The target is the exodeoxyribonuclease 7 small subunit from Sphingobacterium.

Target sequence: MSAKITYNDAFTELQQIVSDIENGDINVDALGEKIRRASELITVCKAKLTASEEEVEKLLAKLEEETPSSDAE

Starting minibinder: SARRRAAIERGDRLIDETTALVLRIVDTGRAHENFALIVRFFRAVLRFRRMVANGGDEAEELANELARLHRQLRRAAQ

A model of the two together, with the target as the first chain:
């Protein structure tokens, strides 16, 4: 299925869940579901950042290789 | 800086570990009695992520807060 949720989308949804919980507008059965969703959002955000950082790190490493920054040897 | 980067890595590890504890608390039916701690943890995660995104200098402070919440939630999860 489409994994088009962005880091910003996940962060915003997490903010909303925390606000809803703090306001006390959540019944007993819904509290567990909201907490599970919040935990999922935390994990998804971490996974998306890690995957993006790995891709960006590889790109930046190639750009540094083309730009001789260590010619002190 | 290296100290900031190390604090960010520590905070990320604490978030992962503490999230697992929160899920265990939910799975054992004790979310209601730990409601305030769980909310504080989620707020600390939001603050930590915002600090990182904005280039803030509170990385050690926020990682320390996450460590305290981890300890409290670990006790709650046993």
């Amino acid at each position: 299925m489409s994994a088009k949720i962005t880091y910003n989308d996940a962060f915003t949804e997490l903010q909303q869940i925390v606000s809803d919980i703090e306001n006390g507008d959540i019944n007993v059965d819904a509290l567990g579901e909201k907490i599970r969703r919040a935990s999922e959002l935390i994990t998804v955000c971490k996974a998306k950042l890690t995957a993006s950082e790995e891709e960006v790190e590889k790109l930046l490493a190639k750009l540094e290789e083309e730009t001789p920054s260590s010619d002190a040897e | 800086s290296a100290r900031r980067r190390a604090a960010i890595e520590r905070g990320d590890r604490l978030i992962d570990e503490t999230t697992a504890l929160v899920l265990r608390i939910v799975d054992t039916g004790r979310a209601h009695e730990n409601f305030a701690l769980i909310v504080r943890f989620f707020r600390a995660v939001l603050r930590f992520r915002r600090m990182v995104a904005n280039g803030g200098d509170e990385a050690e402070e926020l990682a320390n807060e996450l460590a305290r919440l981890h300890r409290q939630l670990r006790r709650a999860a046993q």

Every structure and every change in binding described here is a computed prediction, not a measurement.

## Round 1: position 46

The first mutation is L to S at position 46, in the binder's second helix, where leucine rests against target F11, L14, Q15 and V18. Predicted affinity falls sharply. No reliable bound structure emerges, and L46 stays. Serine is small and polar, so it probably gives up hydrophobic packing that the starting interface cannot spare.

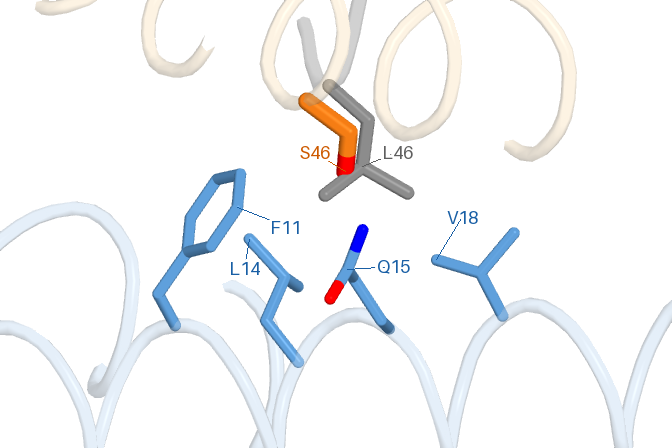
L to S at position 46, with the old side chain gray, the new one orange, and target F11, L14, Q15 and V18 blue. Each close-up shows one of several predicted models, with close polar atoms joined by dashes; some don't hold up in repeat predictions, and the text doesn't count them.

## Round 2: position 15

In the first helix, I to T at position 15 replaces a residue that only grazes target I42. Predicted binding is about the same, so I15 remains. Threonine makes equally light contact, suggesting a peripheral position. Elsewhere, binder A31 replaces H32 against target L31, while binder R49 and V52 reach target K46 and L49, respectively.

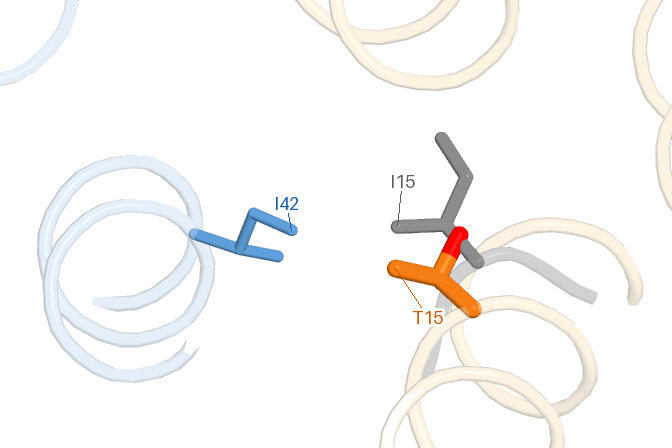
I to T at position 15, beside target I42.

## Round 3: positions 45 and 46

This round pairs V to I at position 45 with L to V at position 46. Binder V45 touches target I42, and L46 covers the patch around target F11 and L14. The pair is predicted to impair binding severely and is dropped. The binder cannot be placed with confidence. A shorter reach at 46 or crowding at 45 could be responsible, even though both residues remain hydrophobic.

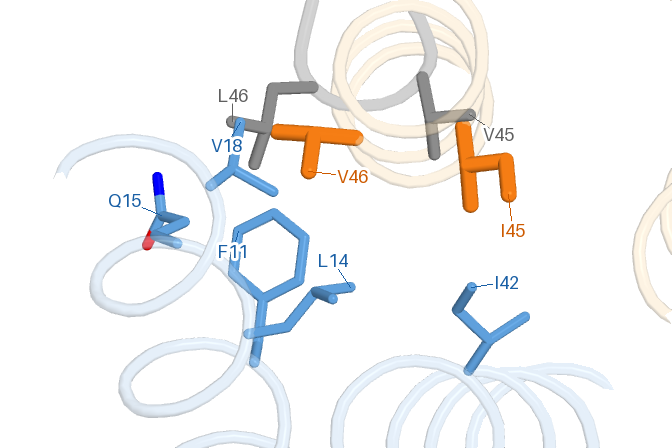
V to I at position 45 and L to V at position 46, with target F11, L14, Q15, V18 and I42.

## Round 4: positions 42 and 43

Next come F to Y at position 42 and R to N at position 43. The phenylalanine sits among target V18, I35, A38 and I42, and the arginine forms a salt bridge with target E22. Predicted affinity falls steeply, and neither mutation is kept. With no dependable model of the complex, burying a hydroxyl and losing the charge pair are both plausible causes.

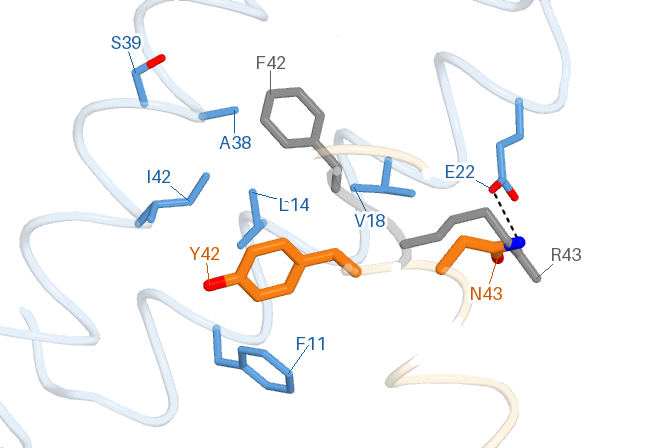
F to Y at position 42 and R to N at position 43, near target V18, E22, A38 and I42.

## Round 5: position 23

L to A at position 23 shortens a first-helix side chain lying against target R36 and S39. This is predicted to impair binding, so L23 stays. The bound arrangement becomes uncertain, but alanine is probably too short to provide leucine's packing against this stretch of target helix.

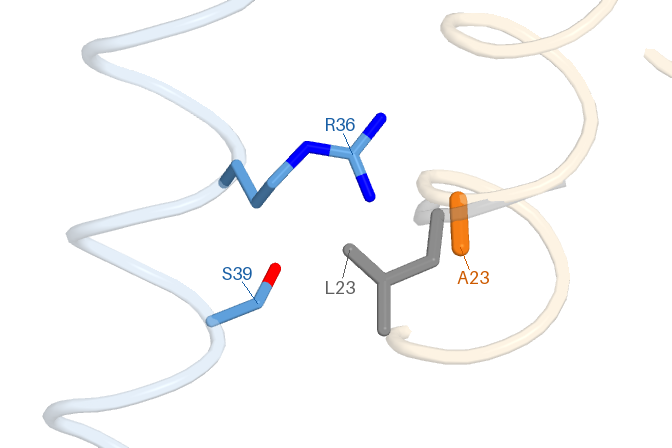
L to A at position 23, facing target R36 and S39.

## Round 6: position 50

R to D at position 50 reverses the charge of a binder residue touching target F11. Predicted affinity rises, making this the best design so far. Aspartate still touches F11, and binder L46 loses contact with target V18, so the contacts do not explain the gain. One possibility is reduced repulsion within the binder's arginine-rich second helix.

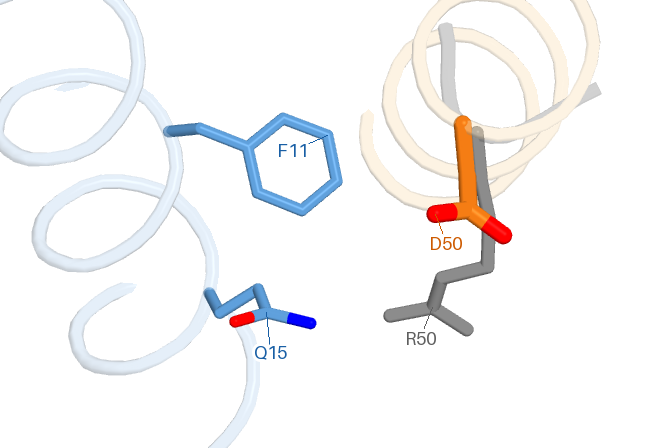
R to D at position 50, near target F11 and Q15.

## Round 7: position 16

With D50 in place, D to E at position 16 lengthens the binder's salt-bridge partner for target K46. Predicted affinity holds level, and D16 is retained. Glutamate only brushes the lysine, while binder D12 now packs against it, perhaps offsetting the lost bridge.

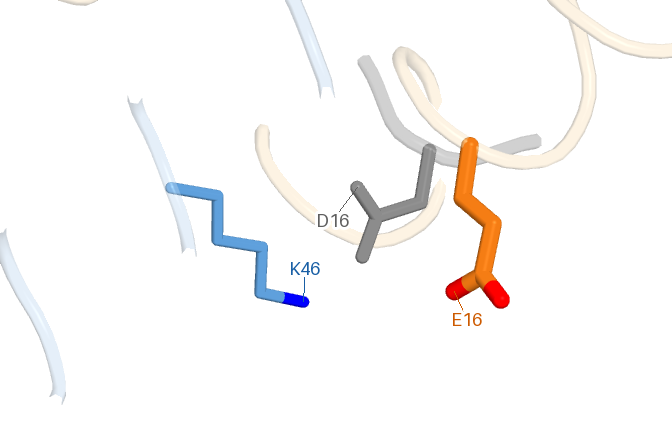
D to E at position 16, beside target K46.

## Round 8: positions 43 and 46

Here R to N at position 43 accompanies L to Y at position 46. In the best design so far, R43 touches target V18 and pairs with E22, while L46 meets target F11, L14 and Q15. A large fall in predicted affinity follows, and both mutations are discarded. The new contacts are too uncertain to interpret. Tyrosine may be too bulky, the salt bridge may be missed, or both.

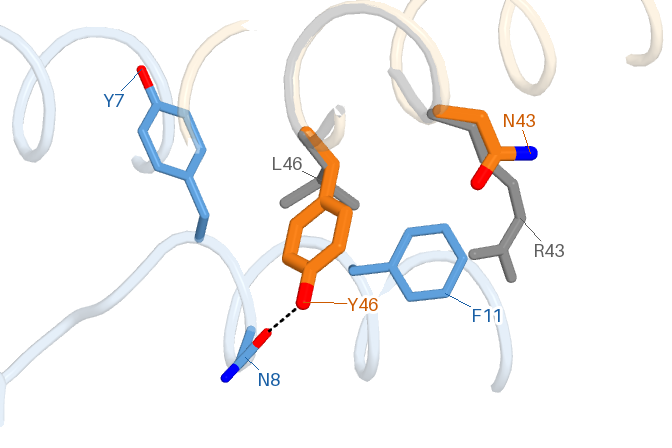
R to N at position 43 and L to Y at position 46, with the old binder overlaid on the new pose near target Y7, N8 and F11.

## Round 9: positions 35 and 52

The mutations are F to K at position 35 and V to R at position 52. Binder F35 skims target I21 and L31, and V52 has no consistent partner. Together they are predicted to improve binding, and both join D50 in the best design so far.

K35 packs against target I21 and L31, as lysine's long hydrocarbon stem allows. R52 lies against target L49 and forms a salt bridge with E53. Added contact at both ends of the site probably helps, though neither mutation can be credited alone.

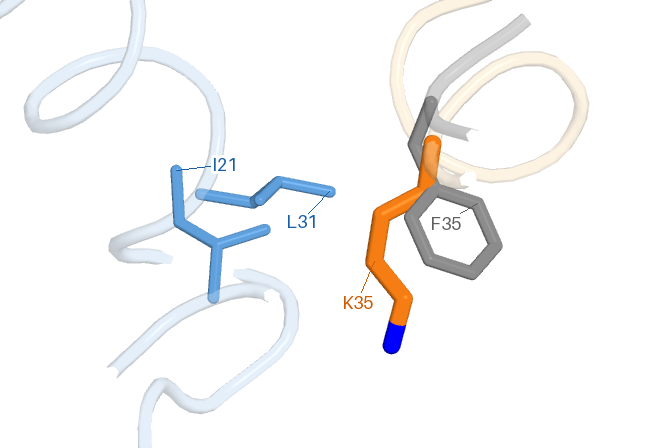
F to K at position 35, with target I21 and L31.

## Round 10: positions 32 and 49

H to M at position 32 comes with R to L at position 49. The histidine lightly touches target V28 and L31, and the arginine rests on target F11 and K46. Predicted affinity rises substantially, and both mutations are carried forward.

M32 settles against target N27, V28 and L31. Binder L49 contacts target F11 and C45 and makes a backbone hydrogen bond with Y7. Elsewhere, binder D12 gains packing and a backbone hydrogen bond with target K46, binder R52 hydrogen-bonds to target T50, and binder V26 loses target G32. Both new side chains plausibly suit their largely nonpolar surroundings, and removing a positive charge beside target K46 may also help.

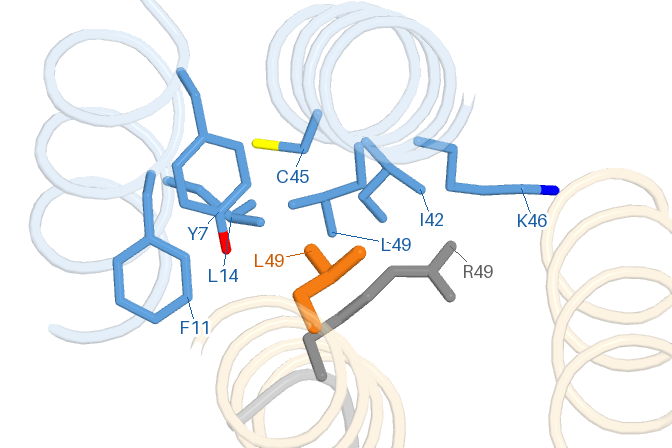
R to L at position 49, among target Y7, F11, C45 and K46.

## Round 11: position 12

D to N at position 12 neutralizes the binder residue that now packs against target K46 and shares a backbone hydrogen bond with it. There is no appreciable change in predicted binding, so D12 stays. Asparagine preserves both interactions, which suggests that they do not need the charge.

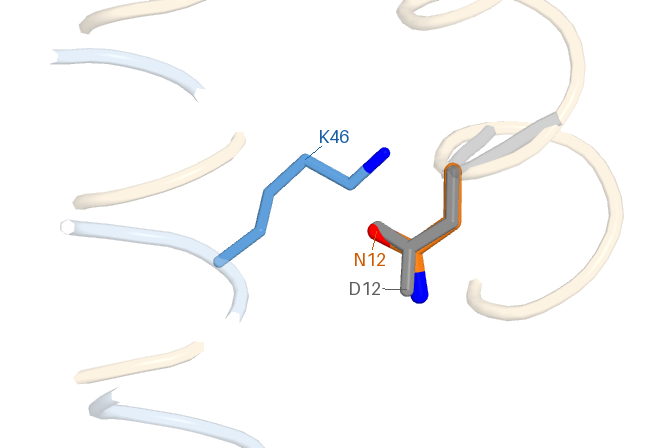
D to N at position 12, next to target K46.

## Round 12: positions 12 and 42

D to N at position 12 returns alongside F to L at position 42. Binder D12 contacts target K46, and F42 spans target V18, I35, A38 and I42. Predicted affinity is essentially unchanged, and the pair is not adopted. N12 keeps its contacts, whereas L42 retains only target V18. The rest of the interface may now be able to absorb that loss.

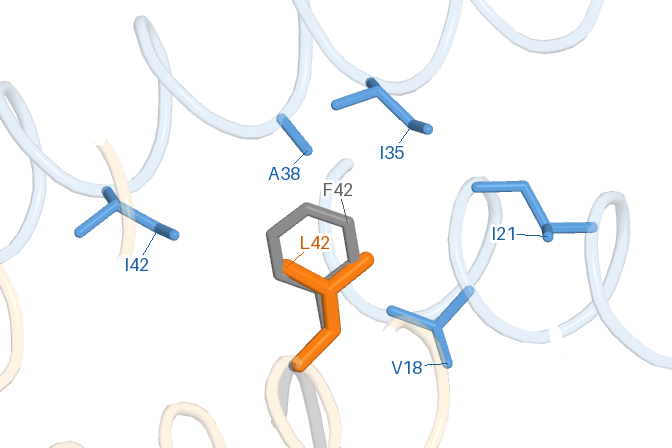
F to L at position 42, among target V18, I21, I35, A38 and I42.

## Round 13: position 49

L to I at position 49 moves the branch point of the binder residue that meets target Y7, F11 and C45. Predicted binding stays much the same, and leucine remains. Isoleucine packs against all three but lacks the backbone hydrogen bond to Y7, and binder K35 loses target L31. Hydrophobic coverage seems to matter more here than exact shape.

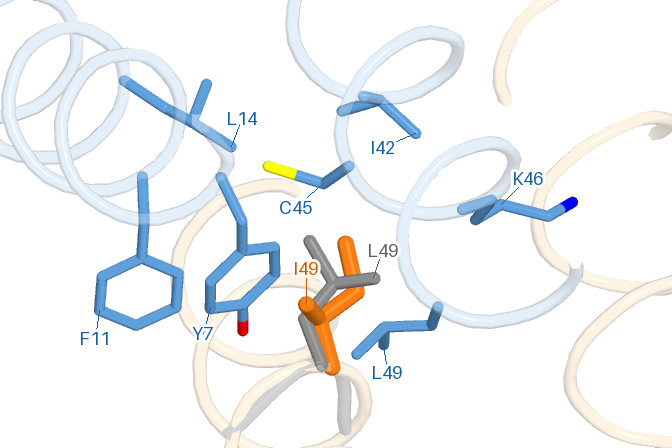
L to I at position 49, near target Y7, F11 and C45.

## Round 14: position 42

Now F to L at position 42 appears alone, removing the ring that touches target V18, I35, A38 and I42. The predicted effect is neutral, so F42 stays. As in round 12, leucine reaches only V18, suggesting that N12 is not masking a penalty in that pair.

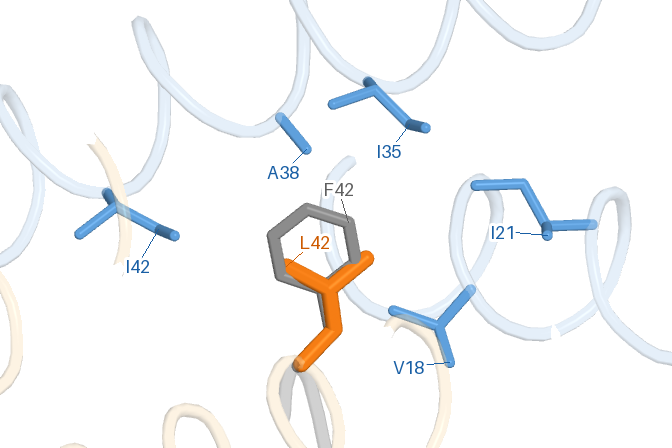
F to L at position 42, with target V18, I21, I35, A38 and I42.

## Round 15: positions 32 and 35

M to A at position 32 is combined with K to R at position 35. The methionine contacts target N27, V28 and L31, while the lysine touches target I21 and L31 and hydrogen-bonds to the I21 backbone. Predicted affinity hardly moves, and neither is kept.

A32 only grazes target L31. R35 leaves L31 but hydrogen-bonds to the backbones of target I21 and E22, and binder V26 regains target G32. These gains may balance the losses, or methionine may simply contribute little.

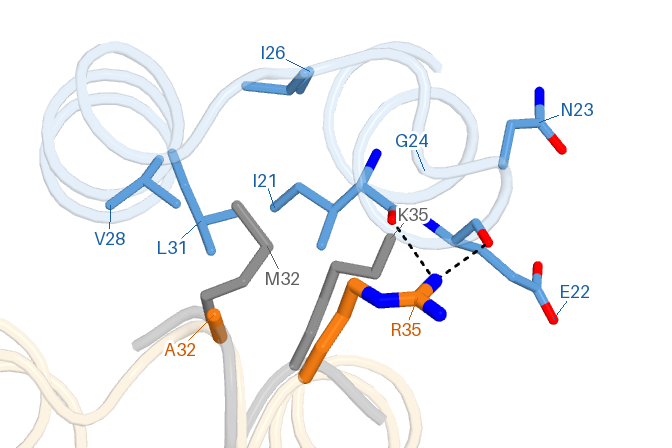
M to A at position 32 and K to R at position 35, near target I21, E22, V28 and L31.

## Round 16: positions 35 and 46

This time K to R at position 35 comes with L to M at position 46. Binder K35 engages target I21 and L31, and L46 covers target F11, L14, Q15 and V18. Predicted binding is comparable, leaving the best design so far in place.

R35 holds only I21, while M46 preserves all four contacts, consistent with a flexible hydrophobic stand-in for leucine. Binder L49 gains target K46, and binder L23 and D50 lose target S39 and F11, respectively.

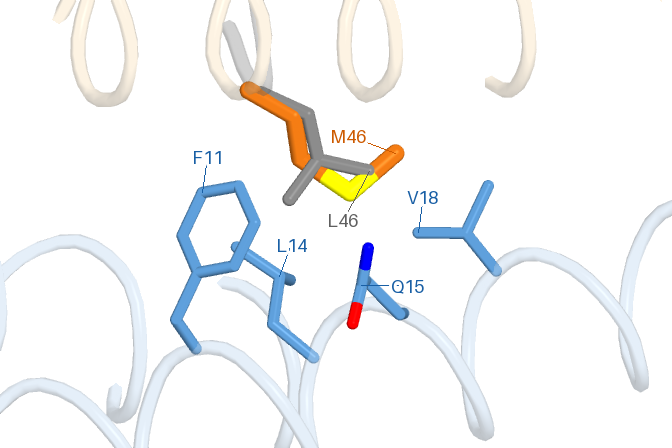
L to M at position 46, against target F11, L14, Q15 and V18.

## Round 17: positions 31 and 35

A to G at position 31 joins K to R at position 35. Both old residues touch target L31, and the lysine also engages target I21. Predicted affinity shows no real shift, and the pair is set aside.

Glycine makes only faint contact with L31, and R35 rests on I21 without the hydrogen bond. Binder M32 loses target N27 and V28, and binder L23 loses target S39. New packing may compensate, as binder V22 and L23 reach target I35 and binder V26 reaches target L31.

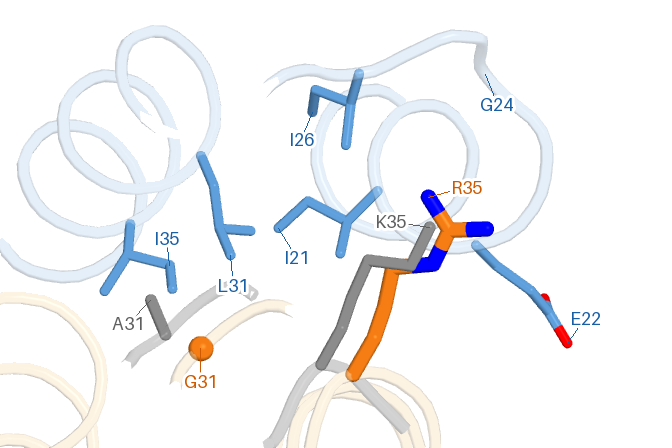
A to G at position 31 and K to R at position 35, near target I21, L31 and I35.

## Round 18: positions 42 and 46

F to Q at position 42 and L to T at position 46 put polar residues at the center of the interface. The old side chains together cover target F11, L14, Q15, V18, I35, A38 and I42. Predicted binding is about the same, and neither mutation is carried forward.

Q42 keeps only target V18, and T46 keeps target F11 and L14. Binder I15 and L49 gain target K46, while binder T19 loses target S39. Given the large loss with serine in round 1, this tolerance may reflect support from the contacts added since, although the substitutions also differ.

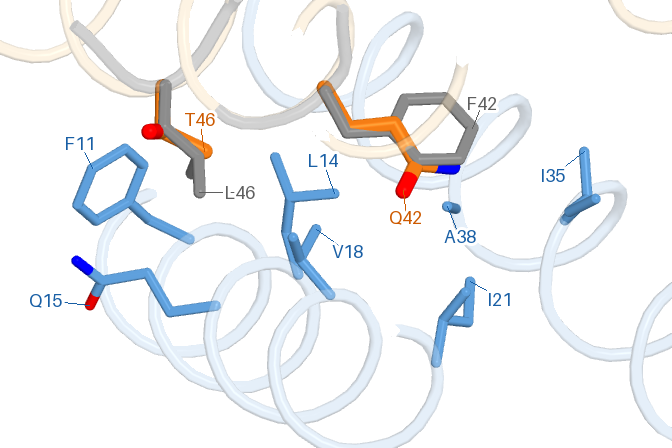
F to Q at position 42 and L to T at position 46, near target F11, L14, V18 and I35.

## What the predictions favor

The best design overall comes from round 10, with predicted affinity far above the start. It carries M32, K35, L49, D50 and R52.

Final sequence: SARRRAAIERGDRLIDETTALVLRIVDTGRAMENKALIVRFFRAVLRFLDMRANGGDEAEELANELARLHRQLRRAAQ

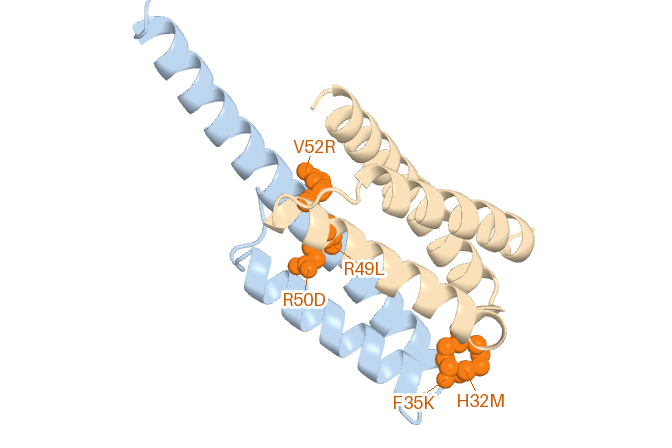
The final complex, with the target pale blue, the binder pale orange and side chains that differ from the start as orange spheres.

The predictions favor a hydrophobic face on the binder's second helix: F42 against target V18, I35 and I42, L46 against target F11 and L14, and leucine or isoleucine at 49 near target Y7 and C45. On the first helix, they prefer leucine to alanine at 23. Around this core, binder R5, D16, D27 and R43 form modelled salt bridges with target E57, K46, R36 and E22, respectively.

At the ends of the site, the favored design has methionine at 32, a long positive side chain at 35 beside target I21, and arginine at 52 facing target E53. These arrive in paired mutations, as does L49, so their separate contributions are uncertain. Only aspartate in place of arginine at 50 is shown to improve predicted binding by itself.

The predictions argue against alanine at 23 and serine at 46, and against the pairs that put valine or tyrosine at 46, or tyrosine at 42 with asparagine at 43. Those losses all occur in early designs, so the cautious reading is to preserve the central packing and R43, especially until both ends of the interface are well engaged.